User: The target is a bacterial DUF2188 domain-containing protein.

Target sequence: MIMEWLKRWRGEWWLEGWDTFGSHSYPIAGWYRTKEAATRAARRQLAKLEKQQPTSSSGGRGGIQDHVYVRGPNGESIRIRD

Starting minibinder: MEKYTKEEVFELILEVLKKAKSAEDLMKRTEELLADPRLSPAKKDAVKQVVASGYAYKAAKKKDAEAELREVLENLWEEVEEEEAAAAQ

Predicted complex (target, then binder):
Amino acid sequence: MIMEWLKRWRGEWWLEGWDTFGSHSYPIAGWYRTKEAATRAARRQLAKLEKQQPTSSSGGRGGIQDHVYVRGPNGESIRIRD
Amino acid sequence: MEKYTKEEVFELILEVLKKAKSAEDLMKRTEELLADPRLSPAKKDAVKQVVASGYAYKAAKKKDAEAELREVLENLWEEVEEEEAAAAQ
């Protein structure tokens, strides 16, 4: 259970990864107080994914690279792209 | 004006999380840290966010919580630097 004080300090924006091969989501660490901060974090995660799953190689084409989503408190779901 | 580095801020956060014996104790220790005039408003906001995430991880007994908290602070730090630069004009 998360106290109201923690929600105010932590924020309610968060990140979720999508494993395209495995067809399942997984948590990405962190909560953020603003959509902008979460979007920035998502872009950093995409940069990491680009190193691990390069789109420039035949095995790393964008169709198989993991996705990153920004999730919000009102059901927002935004896929962050390069 | 002396400024904390990102690493120093992270160590301050870890100290508060390690020493806290309850949620109330964590709040009190964190508010004492937030009173430090060497923390800019942007750094204070980052401290709040990371401490709150750290408490949630501690309550869930999450493994590798320290590494994940470092990631959270890393993700916030660009905004911290931008806000500090804007405040300095």
């Amino acid at each position: 259970m998360i106290m109201e004080w923690l929600k105010r300090w932590r924020g309610e924006w968060w990140l979720e990864g999508w494993d395209t091969f495995g067809s399942h989501s997984y948590p990405i660490a962190g909560w953020y107080r603003t959509k902008e901060a979460a979007t920035r974090a998502a872009r950093r995660q995409l940069a990491k994914l680009e190193k691990q799953q390069p789109t420039s190689s035949s095995g790393g084409r964008g169709g198989i690279q993991d996705h990153v989503y920004v999730r919000g408190p009102n059901g927002e779901s935004i896929r962050i792209r390069d | 004006m002396e400024k904390y580095t990102k690493e120093e801020v992270f160590e301050l956060i870890l100290e508060v999380l390690k020493k806290a014996k309850s949620a109330e104790d964590l709040m009190k220790r964190t508010e004492e840290l937030l009173a430090d005039p060497r923390l800019s408003p942007a750094k204070k906001d980052a401290v709040k966010q990371v401490v709150a995430s750290g408490y949630a991880y501690k309550a869930a007994k999450k493994k590798d919580a320290e590494a994940e908290l470092r990631e959270v602070l890393e993700n916030l730090w660009e905004e911290v630097e931008e806000e500090e630069a804007a405040a300095a004009q």

Advisor: All structures and outcomes here are predictions from a structural model, plausible but untested by experiment.

User: What does T30W/V51M/N75Y do to the binder?

Advisor: Thr30 in helix 2 rests against target Trp9, while Val51 in helix 3 has no steady partner. Asn75 in helix 4 hydrogen-bonds to target Tyr32 and Arg44. The mutant is a far poorer predicted binder and is dropped. It has no reliable bound position, perhaps because bulkier side chains crowd the interface, but no single swap can be blamed.

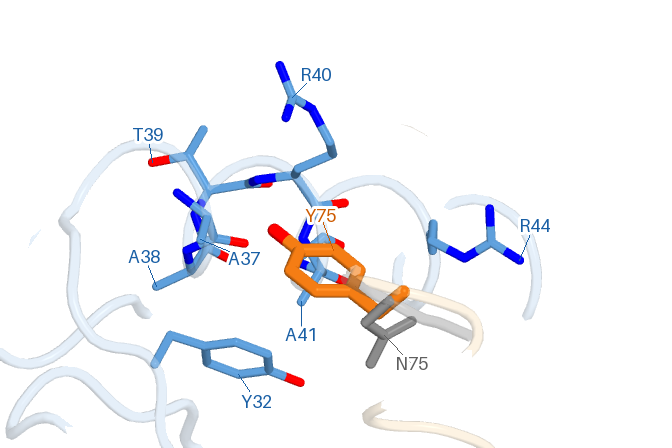
N75Y is overlaid on the parent's pose near target Tyr32, Ala41 and Arg44, with the old side chain gray, the new one orange and target residues blue. Throughout, dashed lines are the polar contacts of just the one model drawn; a bond that most other predictions lack is treated as absent in the text.

User: What about E79R?

Advisor: Glu79 in helix 4 forms a salt bridge with target Arg40. Predicted affinity hardly moves, and the parent sequence stays. Arg79 only grazes that arginine, so the bridge seems dispensable, possibly because binder Glu78 also pairs with it.

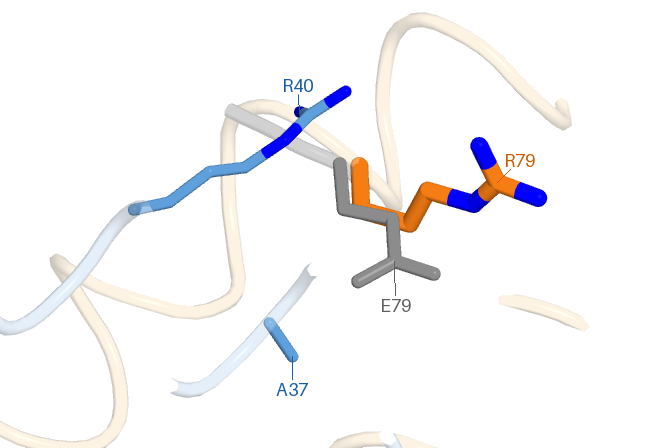
E79R is shown beside target Ala37 and Arg40.

User: And Q49R?

Advisor: Gln49 in helix 3 lies against target Arg33 and hydrogen-bonds to its backbone. The swap is predicted to be harmless, but is not kept. Arg49 reaches target Trp9, Glu12 and the Trp31 backbone. Those gains may be offset by repulsion from target Arg33 and by helix 2 losing contact with Trp9.

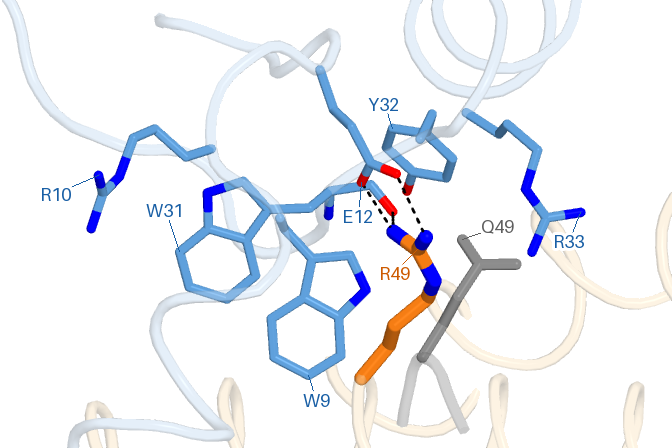
Q49R appears among target Trp9, Glu12, Trp31 and Arg33.

User: How does A23L fare?

Advisor: Ala23 in helix 2 just brushes target Trp5. Expected binding is about the same, so alanine stays. Leucine meets target Met3 and Trp5, but extra hydrophobic contact here apparently adds little.

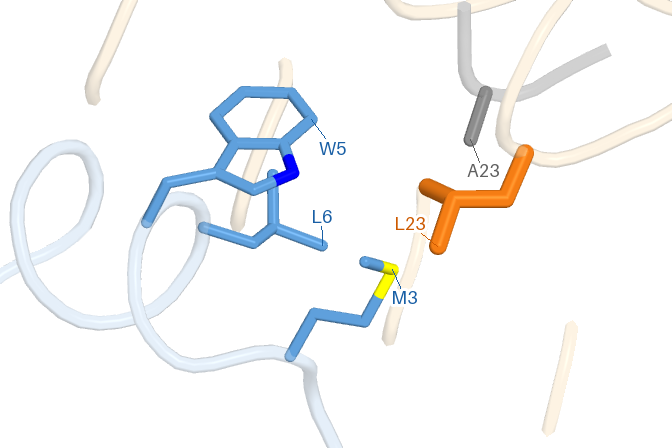
A23L is drawn with target Met3, Trp5 and Leu6.

User: What happens with N75D?

Advisor: Asn75 nestles against target Tyr32, Ala41 and Arg44, hydrogen-bonding to the tyrosine and arginine. Predicted affinity falls, and the swap is discarded. The mutant cannot be placed on the target with confidence. Aspartate is similar in size but charged, and its side chain cannot donate a hydrogen bond, which suggests this site prefers a neutral amide.

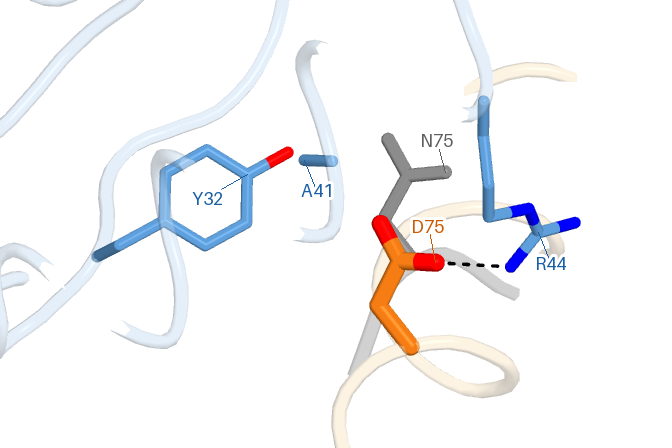
N75D is shown with target Tyr32, Ala41 and Arg44.

User: What does V72F do?

Advisor: Val72 in helix 4 lightly touches target Ala29, Gly30 and Tyr32. The mutant is a comparable predicted binder, leaving the parent sequence in place. Phenylalanine covers those loop residues and Trp31, while binder Glu74 loses its salt bridge to target Arg44. The changes may cancel.

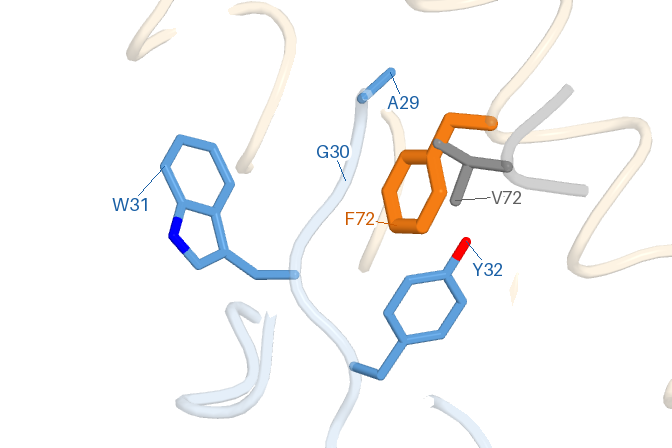
V72F sits beside the target loop from Ala29 to Tyr32.

User: And E71N/V72I?

Advisor: Glu71 in helix 4 pairs with target Lys48, and Val72 skims the target loop. This mutant is expected to be a weaker binder and is set aside. Its bound arrangement is uncertain. Removing the charge pair could be responsible, but the swaps are not separated.

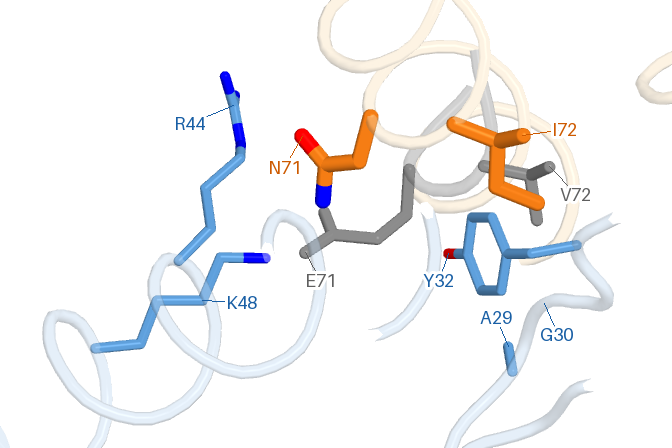
E71N/V72I is drawn with target Ala29, Gly30, Tyr32, Arg44 and Lys48.

User: What about K48E?

Advisor: The binder's own Lys48, in helix 3, leans on target Trp9 close to the positive charge of target Arg33. Predicted affinity rises sharply, and this mutant becomes the parent sequence. Glu48 keeps the tryptophan contact and forms a salt bridge with Arg33. Binder Val51 and Ala56 also gain packing against target Trp9 and Trp31, respectively. Turning repulsion into attraction is the likely reason for the gain.

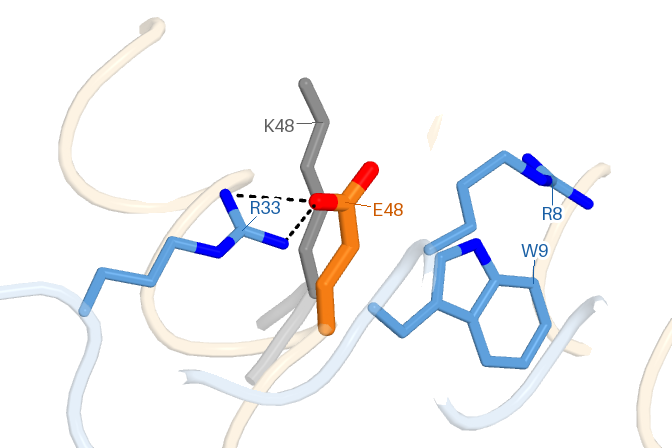
K48E appears with target Arg8, Trp9 and Arg33.

User: How does N75D/L76I fare?

Advisor: Both helix 4 residues touch target Tyr32, and Asn75 hydrogen-bonds to it. The modelled interface deteriorates badly, so neither swap is kept. Ile76 still touches the tyrosine, but Asp75 abandons it for a salt bridge with target Arg44. That fits the earlier harm from N75D, although Ile76 may contribute.

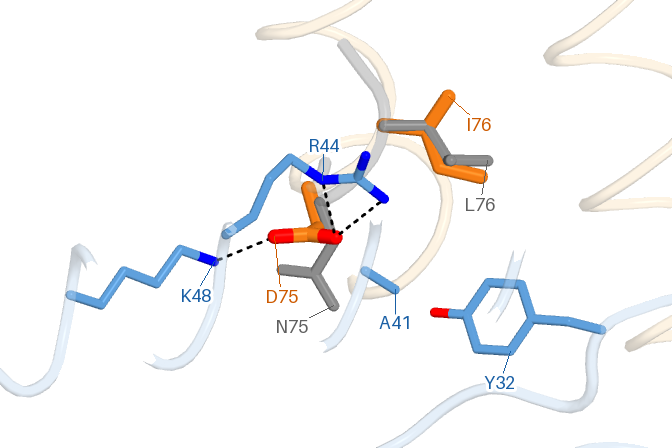
N75D/L76I is shown near target Tyr32, Ala41 and Arg44, with the parent overlaid on the mutant's pose.

User: What happens with L26Y/E68L?

Advisor: Leu26 in helix 2 contacts target Trp5, and Glu68 in helix 4 contacts target Ala29. The pair is predicted to be very harmful and is dropped. No dependable complex emerges, so the contacts cannot show which swap is at fault.

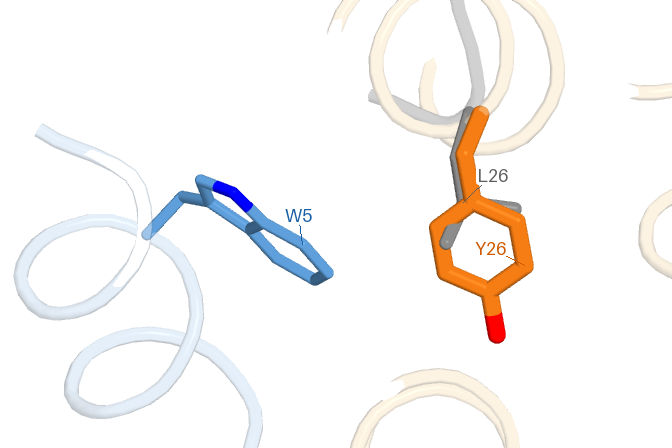
L26Y is overlaid on the parent's pose beside target Trp5.

User: And A56E/N75D?

Advisor: Ala56 in helix 3 rests on target Trp31, and Asn75 on target Tyr32 and Ala41. This is a much poorer predicted binder, so the parent sequence stands. Glu56 and Asp75 form salt bridges with target Arg10 and Arg44, respectively, but the hydrogen bond to Tyr32 disappears, as does binder Glu71's bridge to target Lys48. N75D is the likelier culprit, given its effect alone.

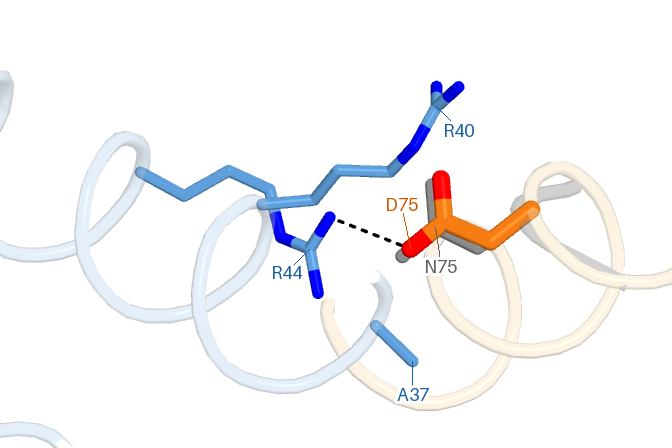
N75D is shown near target Ala37, Arg40 and Arg44, with the parent overlaid on the mutant's pose.

User: What does S53N/Y57L/V72I do?

Advisor: All three face the target loop. In helix 3, Ser53 touches target Trp31 and Tyr57 hydrogen-bonds to the backbone of target Ala29, while Val72 in helix 4 meets target Ala29 and Gly30. The modelled interface improves, making this the parent sequence. Asn53 adds a hydrogen bond to the Trp31 backbone, Ile72 sits against Gly30 and Tyr32, and Leu57 scarcely reaches Ala29. A closer fit along the loop may explain the gain, though no swap can take individual credit.

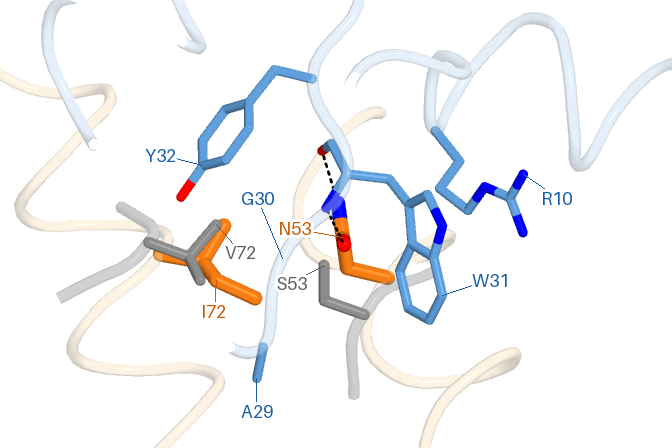
S53N and V72I are drawn with target Arg10 and the loop from Ala29 to Tyr32.

User: What about A56E alone?

Advisor: In this parent sequence, Ala56 only grazes target Arg10. The mutant is expected to be a stronger binder and is carried forward. Glu56 lies against target Leu6 and forms a salt bridge with Arg10, so both length and charge probably help. This points further to N75D as the problem in A56E/N75D, although the surrounding sequence now differs.

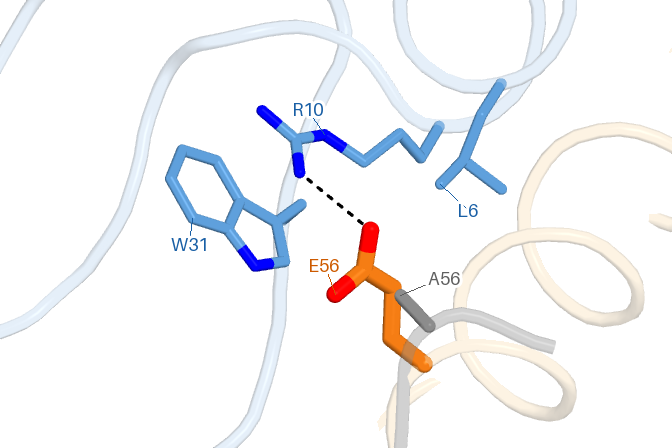
A56E appears with target Leu6, Arg10 and Trp31.

User: How does E31K/E68Q fare?

Advisor: Glu31 in helix 2 brushes target Trp9, and Glu68 rests on target Ala29. Predicted affinity holds steady, and neither swap is adopted. Lys31 has no lasting target contact, and Gln68 keeps the same packing, suggesting that neither charge matters much.

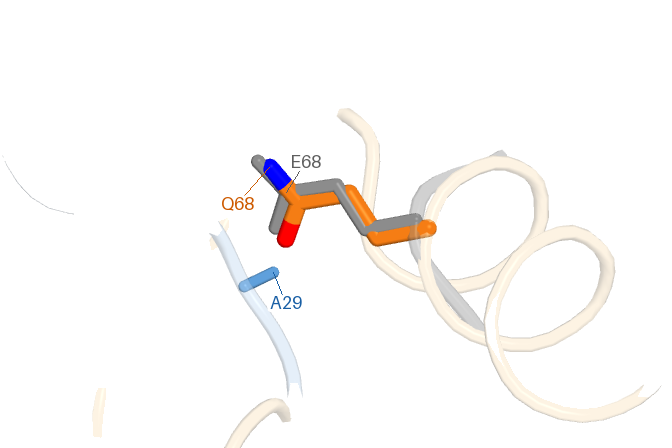
E68Q is shown beside target Ala29.

User: And E79D?

Advisor: Glu79 now makes only glancing contact with target Ala37 and Arg40. The swap is predicted to be neutral and is left out. Asp79 gains a salt bridge to Arg40 while binder Glu82 loses its own, so one acid seems simply to replace another.

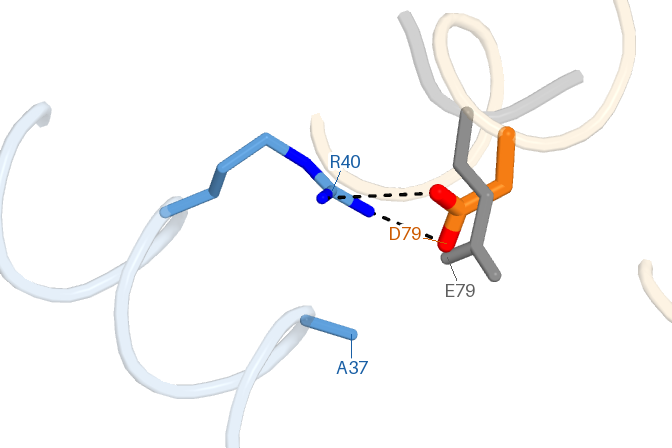
E79D is drawn with target Ala37 and Arg40.

User: What happens with E78I?

Advisor: Glu78 in helix 4 lies along target Arg40. The modelled interface is about as good as before, and glutamate stays. Isoleucine packs against the same arginine, which suggests a charge is optional here.

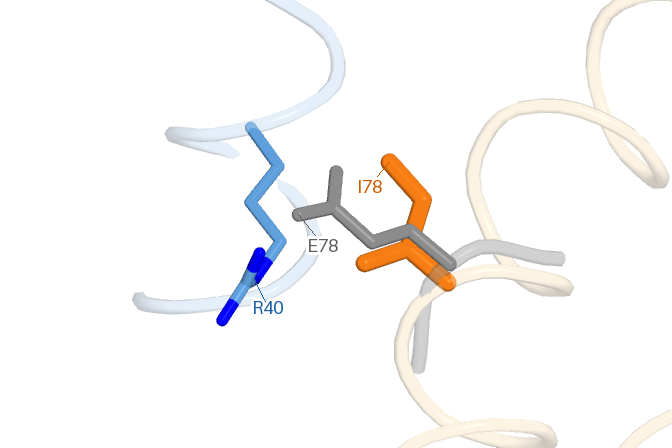
E78I sits next to target Arg40.

User: What does A52W do?

Advisor: Ala52 in helix 3 sits against target Trp9 and Arg10. Expected binding is essentially unchanged, so the parent sequence remains. Tryptophan also reaches target Leu6, Lys7 and Trp31, but binder Glu56 loses its hold on Leu6 and Arg10. The large ring appears to displace as much as it adds.

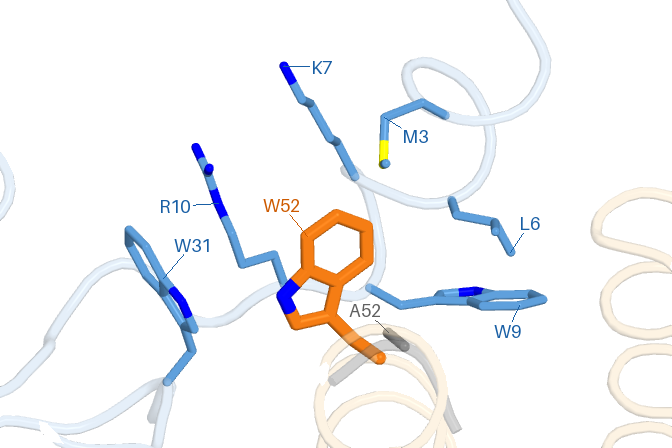
A52W appears among target Leu6, Lys7, Trp9, Arg10 and Trp31.

User: What about E24G/Q49V?

Advisor: Glu24 in helix 2 has no steady partner on the target. Gln49 touches target Arg33, though it no longer bonds to that backbone. The pair is predicted to be helpful and joins the parent sequence. Gly24 makes no lasting contact either, and Val49 still touches Arg33, so the contacts do not explain the gain or assign it to either swap.

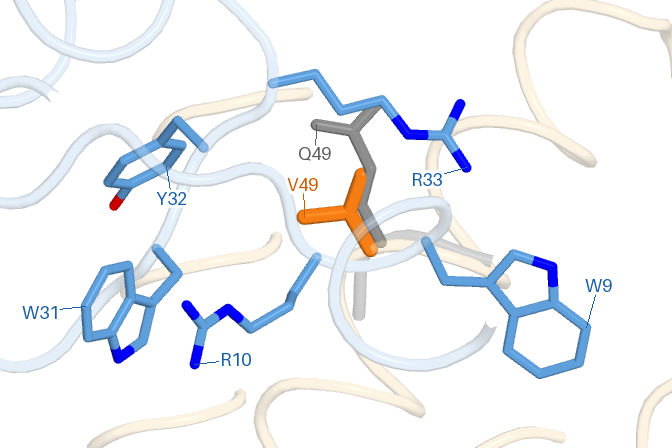
Q49V is shown with target Trp9, Trp31, Tyr32 and Arg33.

User: And I72H?

Advisor: Ile72 covers target Ala29, Gly30 and Tyr32. Predicted affinity falls, so isoleucine stays. Histidine adds a hydrogen bond to the backbone of target Trp31, but binder Glu68 and Asn75 lose their packing on Ala29 and Tyr32, respectively. Since phenylalanine is tolerated in the starting sequence, polarity or disturbed neighbours are likelier causes than size alone.

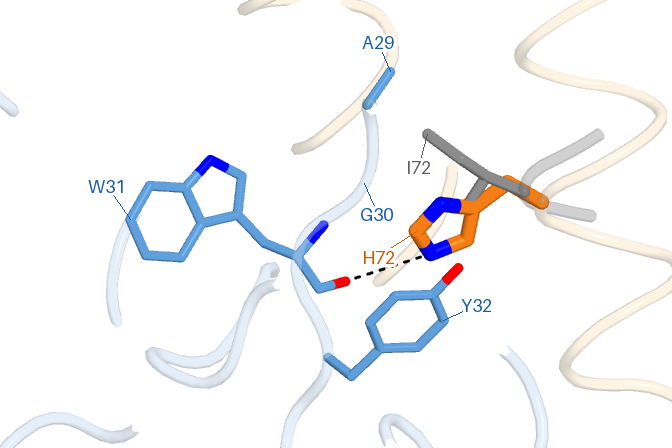
I72H is drawn beside the target loop from Ala29 to Tyr32.

User: Which design is best overall?

Advisor: The mutant carrying E24G/K48E/Q49V/S53N/A56E/Y57L/V72I is a far better predicted binder than the start, with a confidently modelled interface.

Its sequence: MEKYTKEEVFELILEVLKKAKSAGDLMKRTEELLADPRLSPAKKDAVEVVVANGYELKAAKKKDAEAELREILENLWEEVEEEEAAAAQ

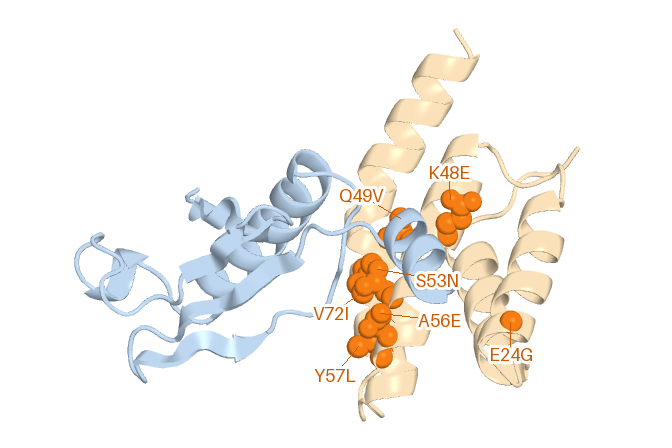
The whole complex shows the target in pale blue and the binder in pale orange, with side chains that differ from the start as orange spheres.

User: What does this target want from a binder?

Advisor: The predictions favor acids on binder helix 3 that pack against the target while pairing with its arginines. Glu48, facing target Trp9 and Arg33, gives the clearest gain, followed by Glu56, facing target Leu6 and Arg10. Around them, binder Met27, Thr30, Val51, Ala52 and Tyr55 cover the target's hydrophobic Trp5, Leu6 and Trp9. Extra bulk at binder positions 23 and 52 brings no clear benefit.

Along the target loop, they favor neutral amides and nonpolar packing: binder Asn75 bonding to target Tyr32 and nearby Arg44, Asn53 bonding to the backbone of target Trp31, and Ile72 and Val49 lying against the loop. The last three enter only in combinations, so their individual worth is less certain. Helix 4 acids complement target Arg40, Arg44 and Lys48, though binder positions 78 and 79 each tolerate losing their acid.

The predictions argue against lysine at binder position 48, histidine at 72 and aspartate at 75. A new salt bridge or hydrogen bond is unlikely to pay if it costs the fit around target Tyr32.